# Substitutions in a nanobody against a DUF2288 protein

The target is a DUF2288 domain-containing protein from Gammaproteobacteria, possibly just one domain of it. Its site spans helices, strands and loops, and combines hydrophobic side chains with charged ones.

Target sequence: MTGSDETLYAKLLGETAAIGWAELQPFFARGALLWVAPALDLVEVAQAVAEDDGEKVGAWMRGGALGKIEDALAEDLVARDPPLWAVVVAPWVLVQERDLGQGARH

Starting nanobody sequence: QLQLVESGGGLVQAGGSMRLSCAASGFTDISSMGWHRQAPGKQRELVAKIGNGKTYYDDSVKGRFTISRDNTKNTVYLQMNSLKVEDTAVYYCAAIIVGDDGFRQYWGQGTQVTVSS

A model of the two together, with the target as the first chain:
Amino acid sequence: MTGSDETLYAKLLGETAAIGWAELQPFFARGALLWVAPALDLVEVAQAVAEDDGEKVGAWMRGGALGKIEDALAEDLVARDPPLWAVVVAPWVLVQERDLGQGARH
Amino acid sequence: QLQLVESGGGLVQAGGSMRLSCAASGFTDISSMGWHRQAPGKQRELVAKIGNGKTYYDDSVKGRFTISRDNTKNTVYLQMNSLKVEDTAVYYCAAIIVGDDGFRQYWGQGTQVTVSS
Repeated sequence: MTGSDETLYAKLLGETAAIGWAELQPFFARGALLWVAPALDLVEVAQAVAEDDGEKVGAWMRGGALGKIEDALAEDLVARDPPLWAVVVAPWVLVQERDLGQGARH
Repeated sequence: QLQLVESGGGLVQAGGSMRLSCAASGFTDISSMGWHRQAPGKQRELVAKIGNGKTYYDDSVKGRFTISRDNTKNTVYLQMNSLKVEDTAVYYCAAIIVGDDGFRQYWGQGTQVTVSS
């Protein structure tokens, strides 16, 4: 593992914010949000996106673990207003639901 | 230049109270502000957040801590009551600004809160 890999992961971890849906809605409206499944490490996904790792990103998107937010999920997020983690990797904002109840990882 | 400056930390006895302040300067259009804390050997965690007409509190502090914002000074406060030794941590102010390219999160330098038994 190179020092640049560890440095980027740490930078992205430090840039990850606890954020609410109201703050993310403008990015949803213009198609900039990517939803990250709870089983994935949000920062690992962000790093892969930042490094343009098409193999990893492509695999996650095909598997449904990473993708655009559909209207049904957006309606659910409005109604529940759960705590979210998000990080910017321009032009994307990657978002994951923070605490999927008491037993969820994250 | 953009700055977040925390104040109000220090030593307090368990059961006591303390008020933290965070003044934001150089910012326009802050979407939300909040307090995070980091205890020794632990990850930084969100404690409370205010913005967009809503407040959030971590379950561990709900009912004991109150976040408030001075609309005229771009300042956020954390009133901490019924303090426990477990509340001992460095408390960081954070501000979120939503812009064209995404959001940006800014941090203060932190203020130590130590709760003694």

Residues are numbered sequentially along each chain, not by an antibody scheme. Every structure here is computed, and every effect comes from comparing predicted interfaces rather than from measurement. Each candidate is compared with the current lead, initially the starting nanobody.

## p.Ile96Ala

Binder Ile96, in CDR3, rests against target Ile19. Does p.Ile96Ala raise, lower or preserve predicted binding?

It lowers it. The candidate cannot be placed reliably on the target, so its contacts are unknown. Alanine may be too short to maintain the hydrophobic contact.

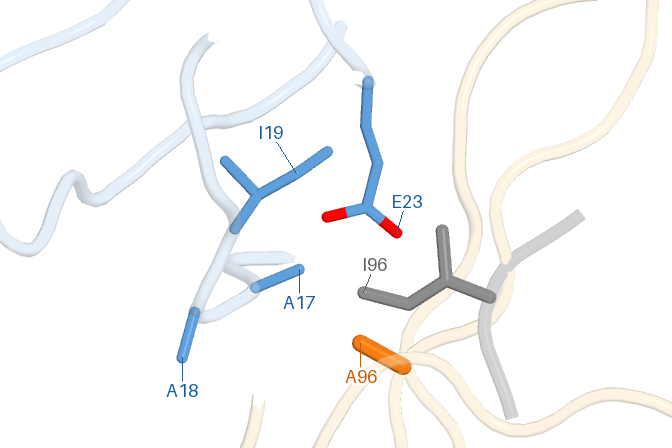
The p.Ile96Ala substitution, with the old side chain gray, the new one orange, and target Ala17, Ala18, Ile19 and Glu23 blue. Here and below, any dashes link polar atoms that lie close in one sampled model; the description keeps to bonds found in a majority of the models.

## p.Phe103Leu

Binder Phe103, in CDR3, nestles among target Ala17, Ile19, Leu24, Ala86, Val87, Val88 and Val93. In which direction, if any, does p.Phe103Leu move predicted binding?

Downward, and no dependable arrangement emerges. Leucine is hydrophobic too, but probably cannot cover this patch as a broad, flat ring does.

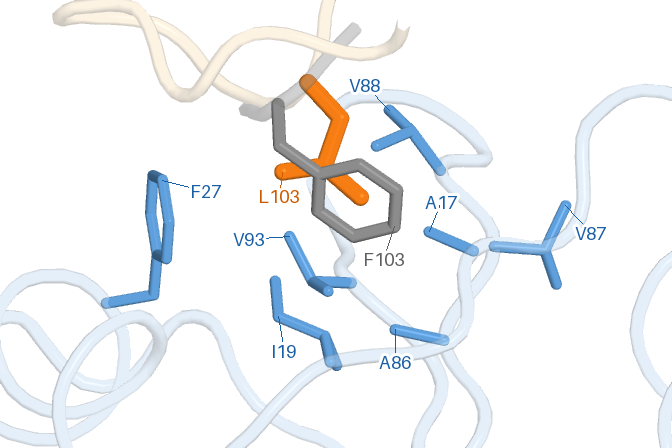
The p.Phe103Leu substitution among target Ala17, Ile19, Phe27, Val88 and Val93.

## p.Ser32Gln

Binder Ser32, in CDR1, hydrogen-bonds to target Glu23. Does p.Ser32Gln tend to improve or spoil modelled binding?

It tends to spoil it, leaving the nanobody's position uncertain. Glutamine can also donate a hydrogen bond, but its longer side chain may not fit so close to the target.

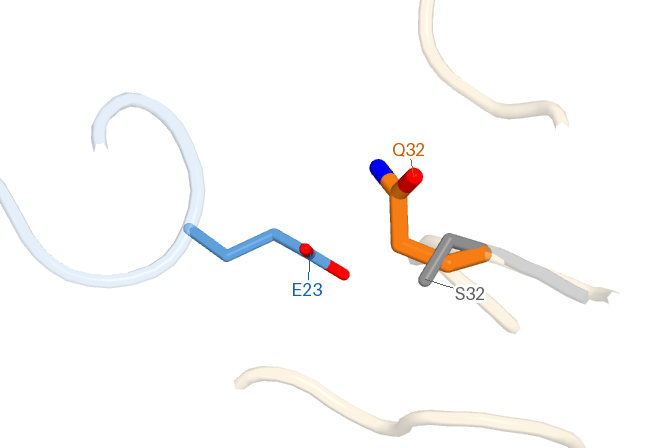
The p.Ser32Gln variant laid onto the earlier design's pose, beside target Glu23.

## p.Phe103Tyr and p.Gln105Tyr

In the binder's CDR3, Phe103 occupies the hydrophobic patch, while Gln105 hydrogen-bonds to the backbone of target Thr16 and touches target Ala17. Does tyrosine at both positions help or hurt?

It hurts in the prediction, which yields no trustworthy contacts. Burying a hydroxyl in the patch could be costly, as could losing the backbone bond, but neither substitution can be singled out.

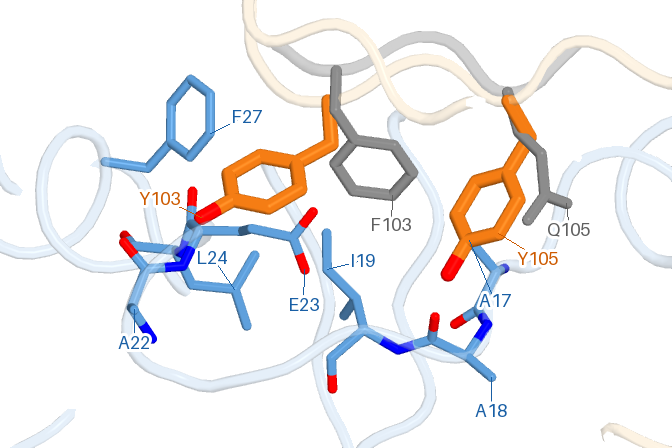
The p.Phe103Tyr and p.Gln105Tyr variant laid onto the earlier design's pose, near target Ala17, Ile19, Leu24 and Phe27.

## p.Ile96Tyr

Here an aromatic ring replaces binder Ile96, the CDR3 neighbor of target Ile19. Would p.Ile96Tyr make the binder better?

Probably not; it looks worse, and its placement is unresolved. Since both alanine and tyrosine fall short, this position seems to suit a medium-sized aliphatic side chain.

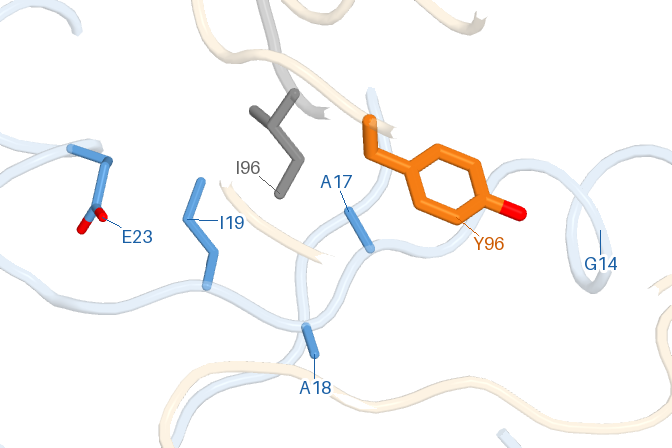
The p.Ile96Tyr substitution near target Gly14, Ala17, Ala18, Ile19 and Glu23.

## p.Phe103Trp

Tryptophan enlarges the ring that binder Phe103 presents to target Ile19, Val88 and their hydrophobic neighbors. Is binding expected to rise, fall or hold with p.Phe103Trp?

It is expected to fall. The complex is too uncertain to read contacts from, but aromatic character seems insufficient: the fused rings may be too bulky for the patch.

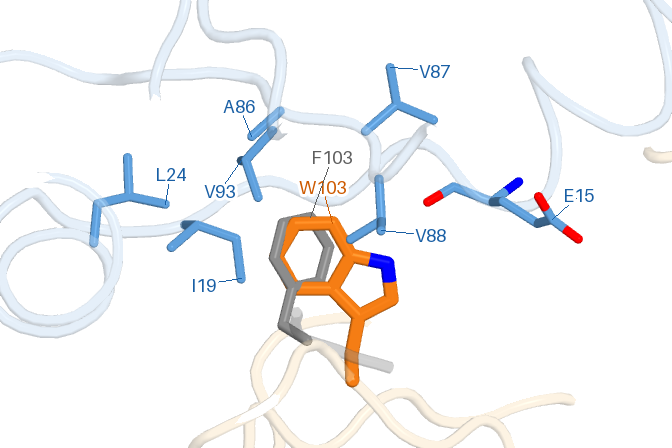
The p.Phe103Trp substitution among target Ile19, Leu24, Ala86, Val88 and Val93.

## p.Ser31Phe and p.Tyr56Gln

Binder Ser31, in CDR1, hydrogen-bonds to target Glu23, and binder Tyr56, in CDR2, just grazes target Arg98. Which way does predicted binding go with phenylalanine and glutamine in their respective places?

It deteriorates, and the nanobody has no well-defined position. Phenylalanine cannot replace serine's hydrogen bond, a plausible cost, although the two substitutions' effects cannot be separated.

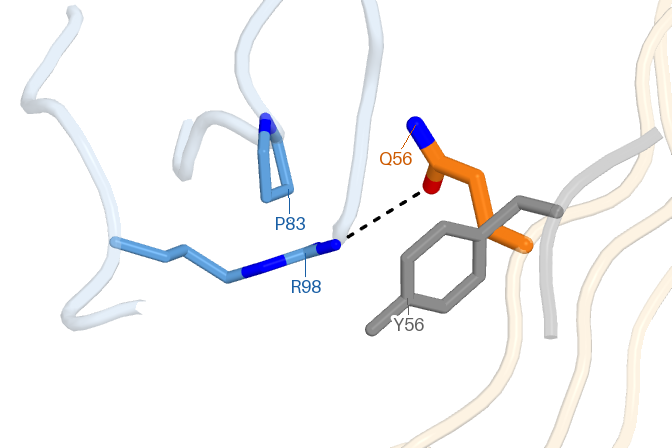
The p.Tyr56Gln substitution beside target Pro83 and Arg98.

## p.Phe103Ile

Isoleucine offers the target's hydrophobic patch a branched chain in place of binder Phe103. Is p.Phe103Ile likely to improve or spoil modelled binding?

It is likely to spoil it, and the new contacts cannot be assigned. With leucine and tryptophan also worse, the patch appears to select for phenylalanine's size and shape as well as hydrophobicity.

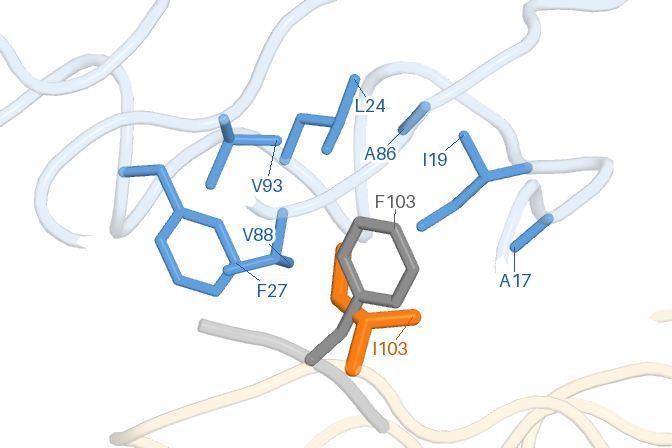
The p.Phe103Ile substitution among target Ala17, Ile19, Leu24, Phe27 and Val88.

## p.Val98Lys

Binder Val98, in CDR3, lies against target Glu23 and Phe27. Does p.Val98Lys help or hurt?

It is predicted to hurt, with no convincing placement on the target. Lysine could in principle pair with the glutamate, but a long, charged chain probably sits less well than compact valine against the aromatic ring.

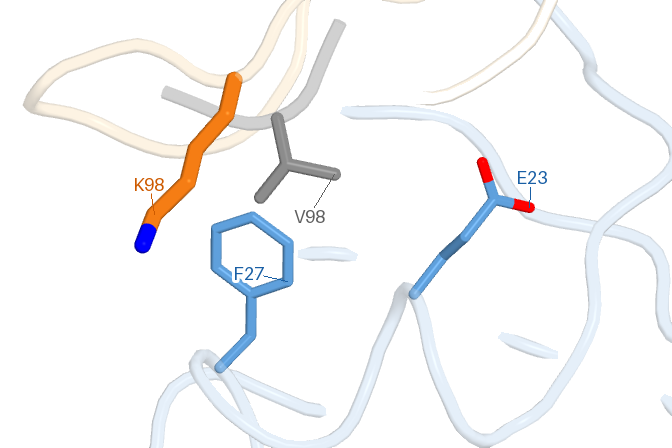
The p.Val98Lys substitution beside target Glu23 and Phe27.

## p.Tyr56Asp

Binder Tyr56, in CDR2, makes only glancing contact with target Arg98. Would p.Tyr56Asp make the binder better?

Probably, yes: the predicted gain is large, and this candidate becomes the current lead. Binder Asp56 forms a salt bridge with target Arg98, and binder Asn52 gains contact with target Glu23. The likely reason is that a marginal contact has become a complementary charge pair.

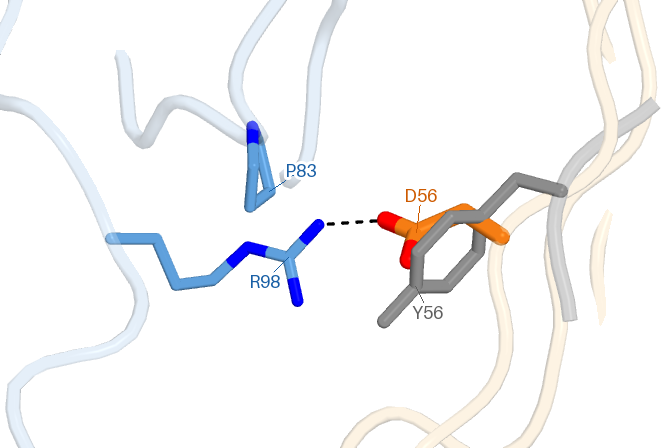
The p.Tyr56Asp substitution beside target Pro83 and Arg98.

## p.Asp100Phe

Binder Asp100, in CDR3, hydrogen-bonds through its backbone to target Arg30. Does p.Asp100Phe raise, lower or preserve computed binding?

It roughly preserves it, so the current lead stays. The backbone bond persists, and the new ring leans on target Arg30 without evident benefit. A main-chain interaction probably depends little on the side chain.

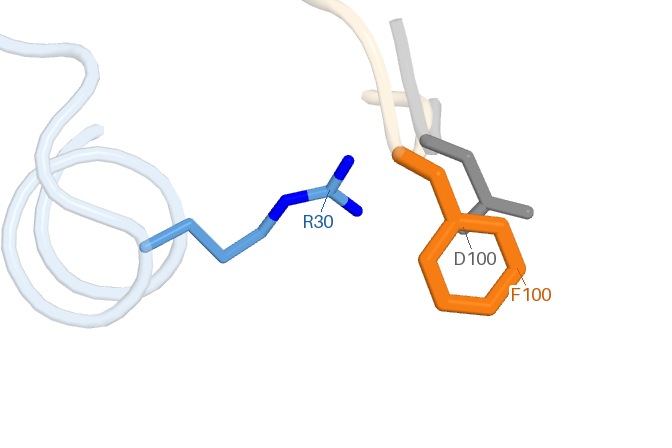
The p.Asp100Phe substitution beside target Arg30.

## p.Ser31Ala

Binder Ser31, in CDR1, offers a hydrogen bond to target Glu23. In which direction, if any, does p.Ser31Ala shift predicted binding?

Downward. Alanine still touches target Glu23, but the hydrogen bond is gone, and binder Asn52 loses its contact with that glutamate. The serine hydroxyl therefore seems useful, perhaps also helping to position the neighboring loop.

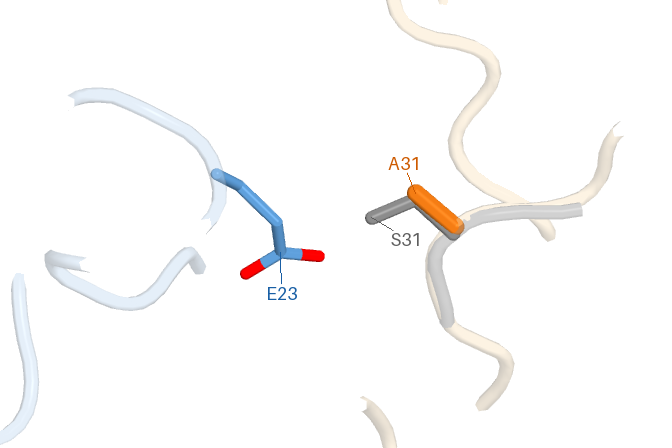
The p.Ser31Ala substitution beside target Glu23.

## p.Asp101Met and p.Gln105Phe

In CDR3, binder Asp101 skims target Phe27, Arg30 and Val88, while binder Gln105 bonds to the backbone of target Thr16 and meets target Ala17. Do p.Asp101Met and p.Gln105Phe together tend to improve or spoil modelled binding?

They spoil it badly, and no reliable complex emerges. Phenylalanine cannot make glutamine's side-chain hydrogen bonds, and removing the aspartate might disturb the loop; either or both could be responsible.

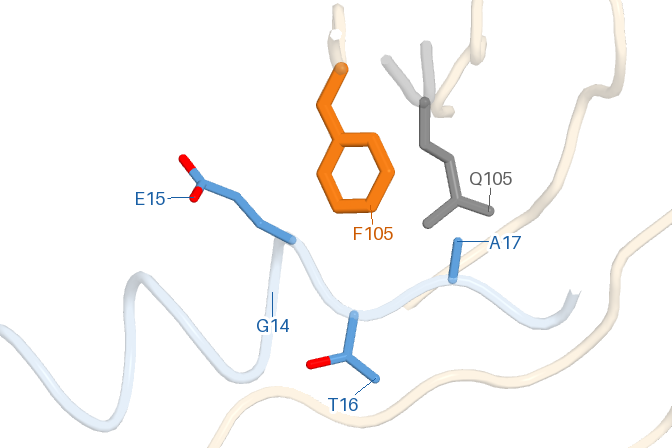
The p.Gln105Phe substitution near target Gly14, Glu15, Thr16 and Ala17.

## p.Gly99Tyr

Binder Gly99, in CDR3, only brushes target Phe27 and Arg30. Does p.Gly99Tyr help or hurt?

It helps in the prediction and joins p.Tyr56Asp in the current lead. Tyrosine touches the same residues just as lightly, so contacts do not explain the gain. Replacing flexible glycine might steady the loop.

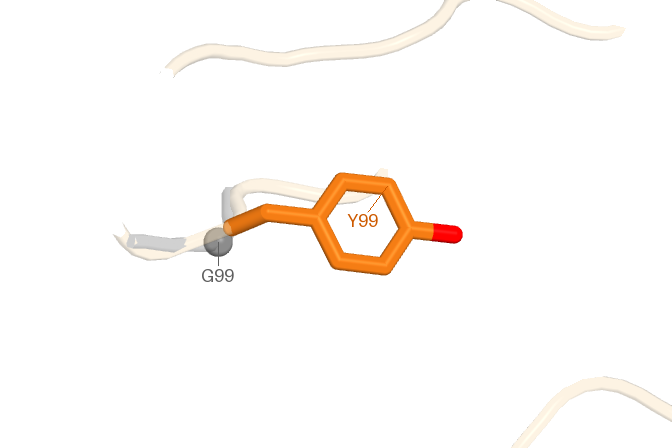
The p.Gly99Tyr substitution, with no target residue close enough to be drawn.

## p.Gly102Ser and p.Gln105Ile

Binder Gly102 lies at the fringe of target Phe27, Val88 and Val93. Binder Gln105 now bonds to the backbone of target Gly14 and Thr16 and touches target Ala17. Would p.Gly102Ser with p.Gln105Ile, both in CDR3, make the binder better?

Probably not; it looks unchanged, and neither is kept. Binder Ser102 meets target Val88, binder Ile105 rests against target Glu15 and Ala17, and binder Phe103 gains contact with target Phe27. The added packing may offset the lost hydrogen bonds.

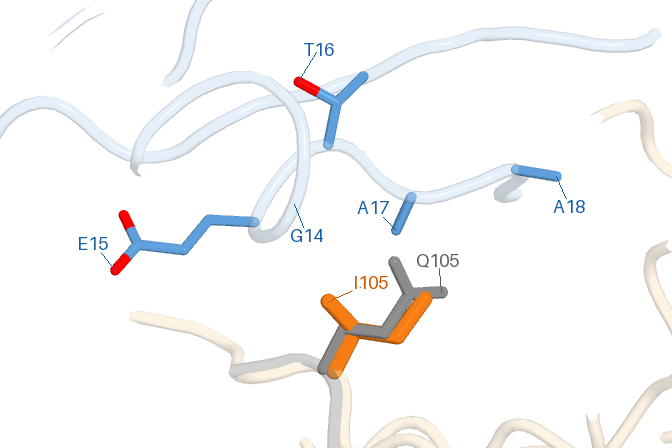
The p.Gln105Ile substitution along target residues Gly14 to Ala18.

## p.Asp100Glu

Binder Asp100, in CDR3, holds target Arg30 by a backbone hydrogen bond. Does lengthening its acidic side chain through p.Asp100Glu raise, lower or preserve predicted binding?

It preserves it, leaving the current lead in place. Glutamate keeps the same bond, as phenylalanine does, again suggesting that the backbone does the work here.

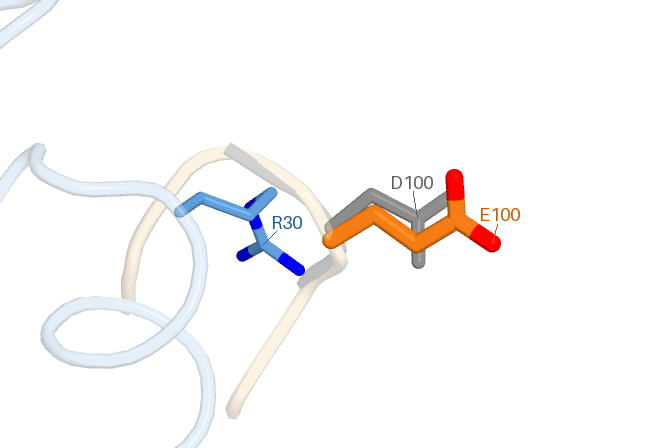
The p.Asp100Glu substitution beside target Arg30.

## p.Ser32Asn

Binder Ser32, in CDR1, is a hydrogen-bond partner of target Glu23. Which way does p.Ser32Asn move computed binding?

Neither way appreciably, and it is not adopted. Asparagine keeps the bond, although binder Lys49 loses its bond to the backbone of target Ala18, and binder Phe103 loses contact with target Leu24. Being shorter, asparagine may fit more easily than glutamine, though the two are tested in different leads.

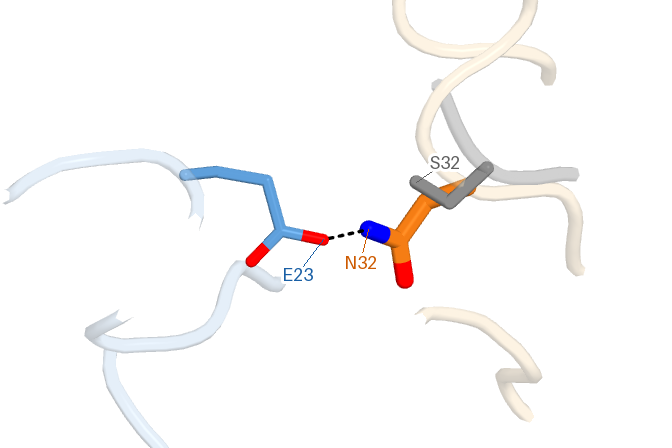
The p.Ser32Asn substitution beside target Glu23.

## p.Lys49Asn and p.Asp100Glu

Binder Lys49, in CDR2, lies against target Ala18 and hydrogen-bonds to its backbone; binder Asp100 bonds through its own backbone to target Arg30. Do p.Lys49Asn and p.Asp100Glu together tend to improve or spoil modelled binding?

They tend to improve it, and both enter the current lead. Binder Glu100 keeps the backbone bond, while binder Asn49 hardly reaches target Ala18. Binder Ser32 loses its bond to target Glu23, and binder Phe103 its contact with target Leu24.

Because p.Asp100Glu alone is neutral in the same lead, the gain probably comes from p.Lys49Asn, alone or in combination. The contacts do not explain it.

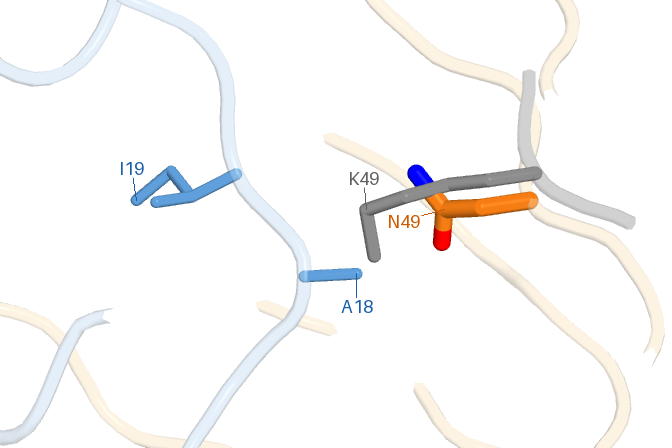
The p.Lys49Asn substitution near target Ala18 and Ile19.

## p.Asn52His

Binder Asn52, in CDR2, now both touches and hydrogen-bonds to target Glu23. Does p.Asn52His help or hurt?

Neither, by prediction, so asparagine stays. Histidine makes both interactions too, suggesting that its polar ring can stand in for the amide.

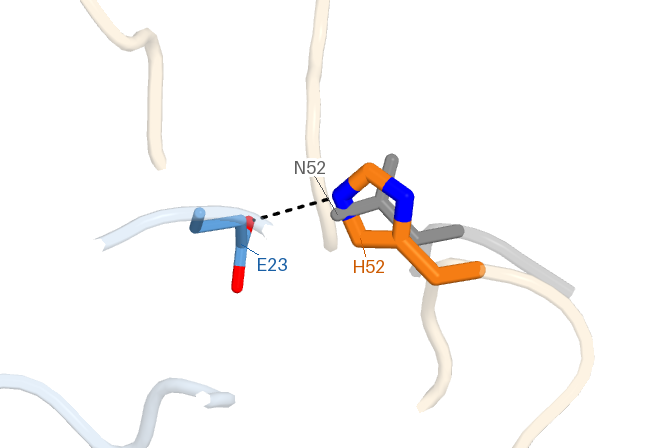
The p.Asn52His substitution beside target Glu23.

## The resulting design

The best design overall carries p.Lys49Asn, p.Tyr56Asp, p.Gly99Tyr and p.Asp100Glu. It is predicted to be far better than the starting nanobody, with moderate confidence in its interface.

Final sequence: QLQLVESGGGLVQAGGSMRLSCAASGFTDISSMGWHRQAPGKQRELVANIGNGKTDYDDSVKGRFTISRDNTKNTVYLQMNSLKVEDTAVYYCAAIIVYEDGFRQYWGQGTQVTVSS

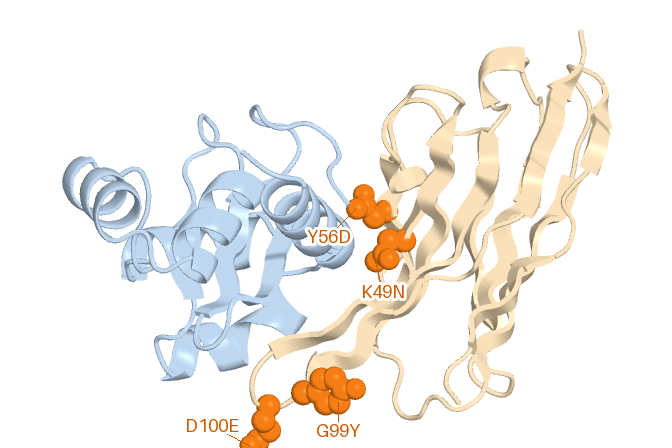
The whole final complex, with the target pale blue, the binder pale orange and the substituted side chains as orange spheres.

## What this target wants from a binder

The predictions favor a closely fitted hydrophobic center in CDR3: phenylalanine at binder position 103 against target Ala17, Ile19 and Ala86 to Val88, supported by isoleucine at binder position 96 and valine at 98.

Around it, they favor complementary polar groups. Binder Asp56, opposite target Arg98, brings the largest gain, and binder Lys54 pairs with target Asp81, though no candidate varies it. Target Glu23 suits hydrogen-bond donors: serine at binder position 31 and asparagine or histidine at 52. Binder Gln105 and framework Trp107 bond to the target's backbone. Binder position 100 works through its own backbone and accepts aspartate, glutamate or phenylalanine. Binder Tyr99 is also favored, as is Asn49 alongside Glu100, for reasons the contacts leave open.

In the binder, the predictions argue against resizing Ile96 or Phe103, placing lysine at 98 or glutamine at 32, removing the hydroxyl at 31, and combining methionine at 101 with phenylalanine at 105.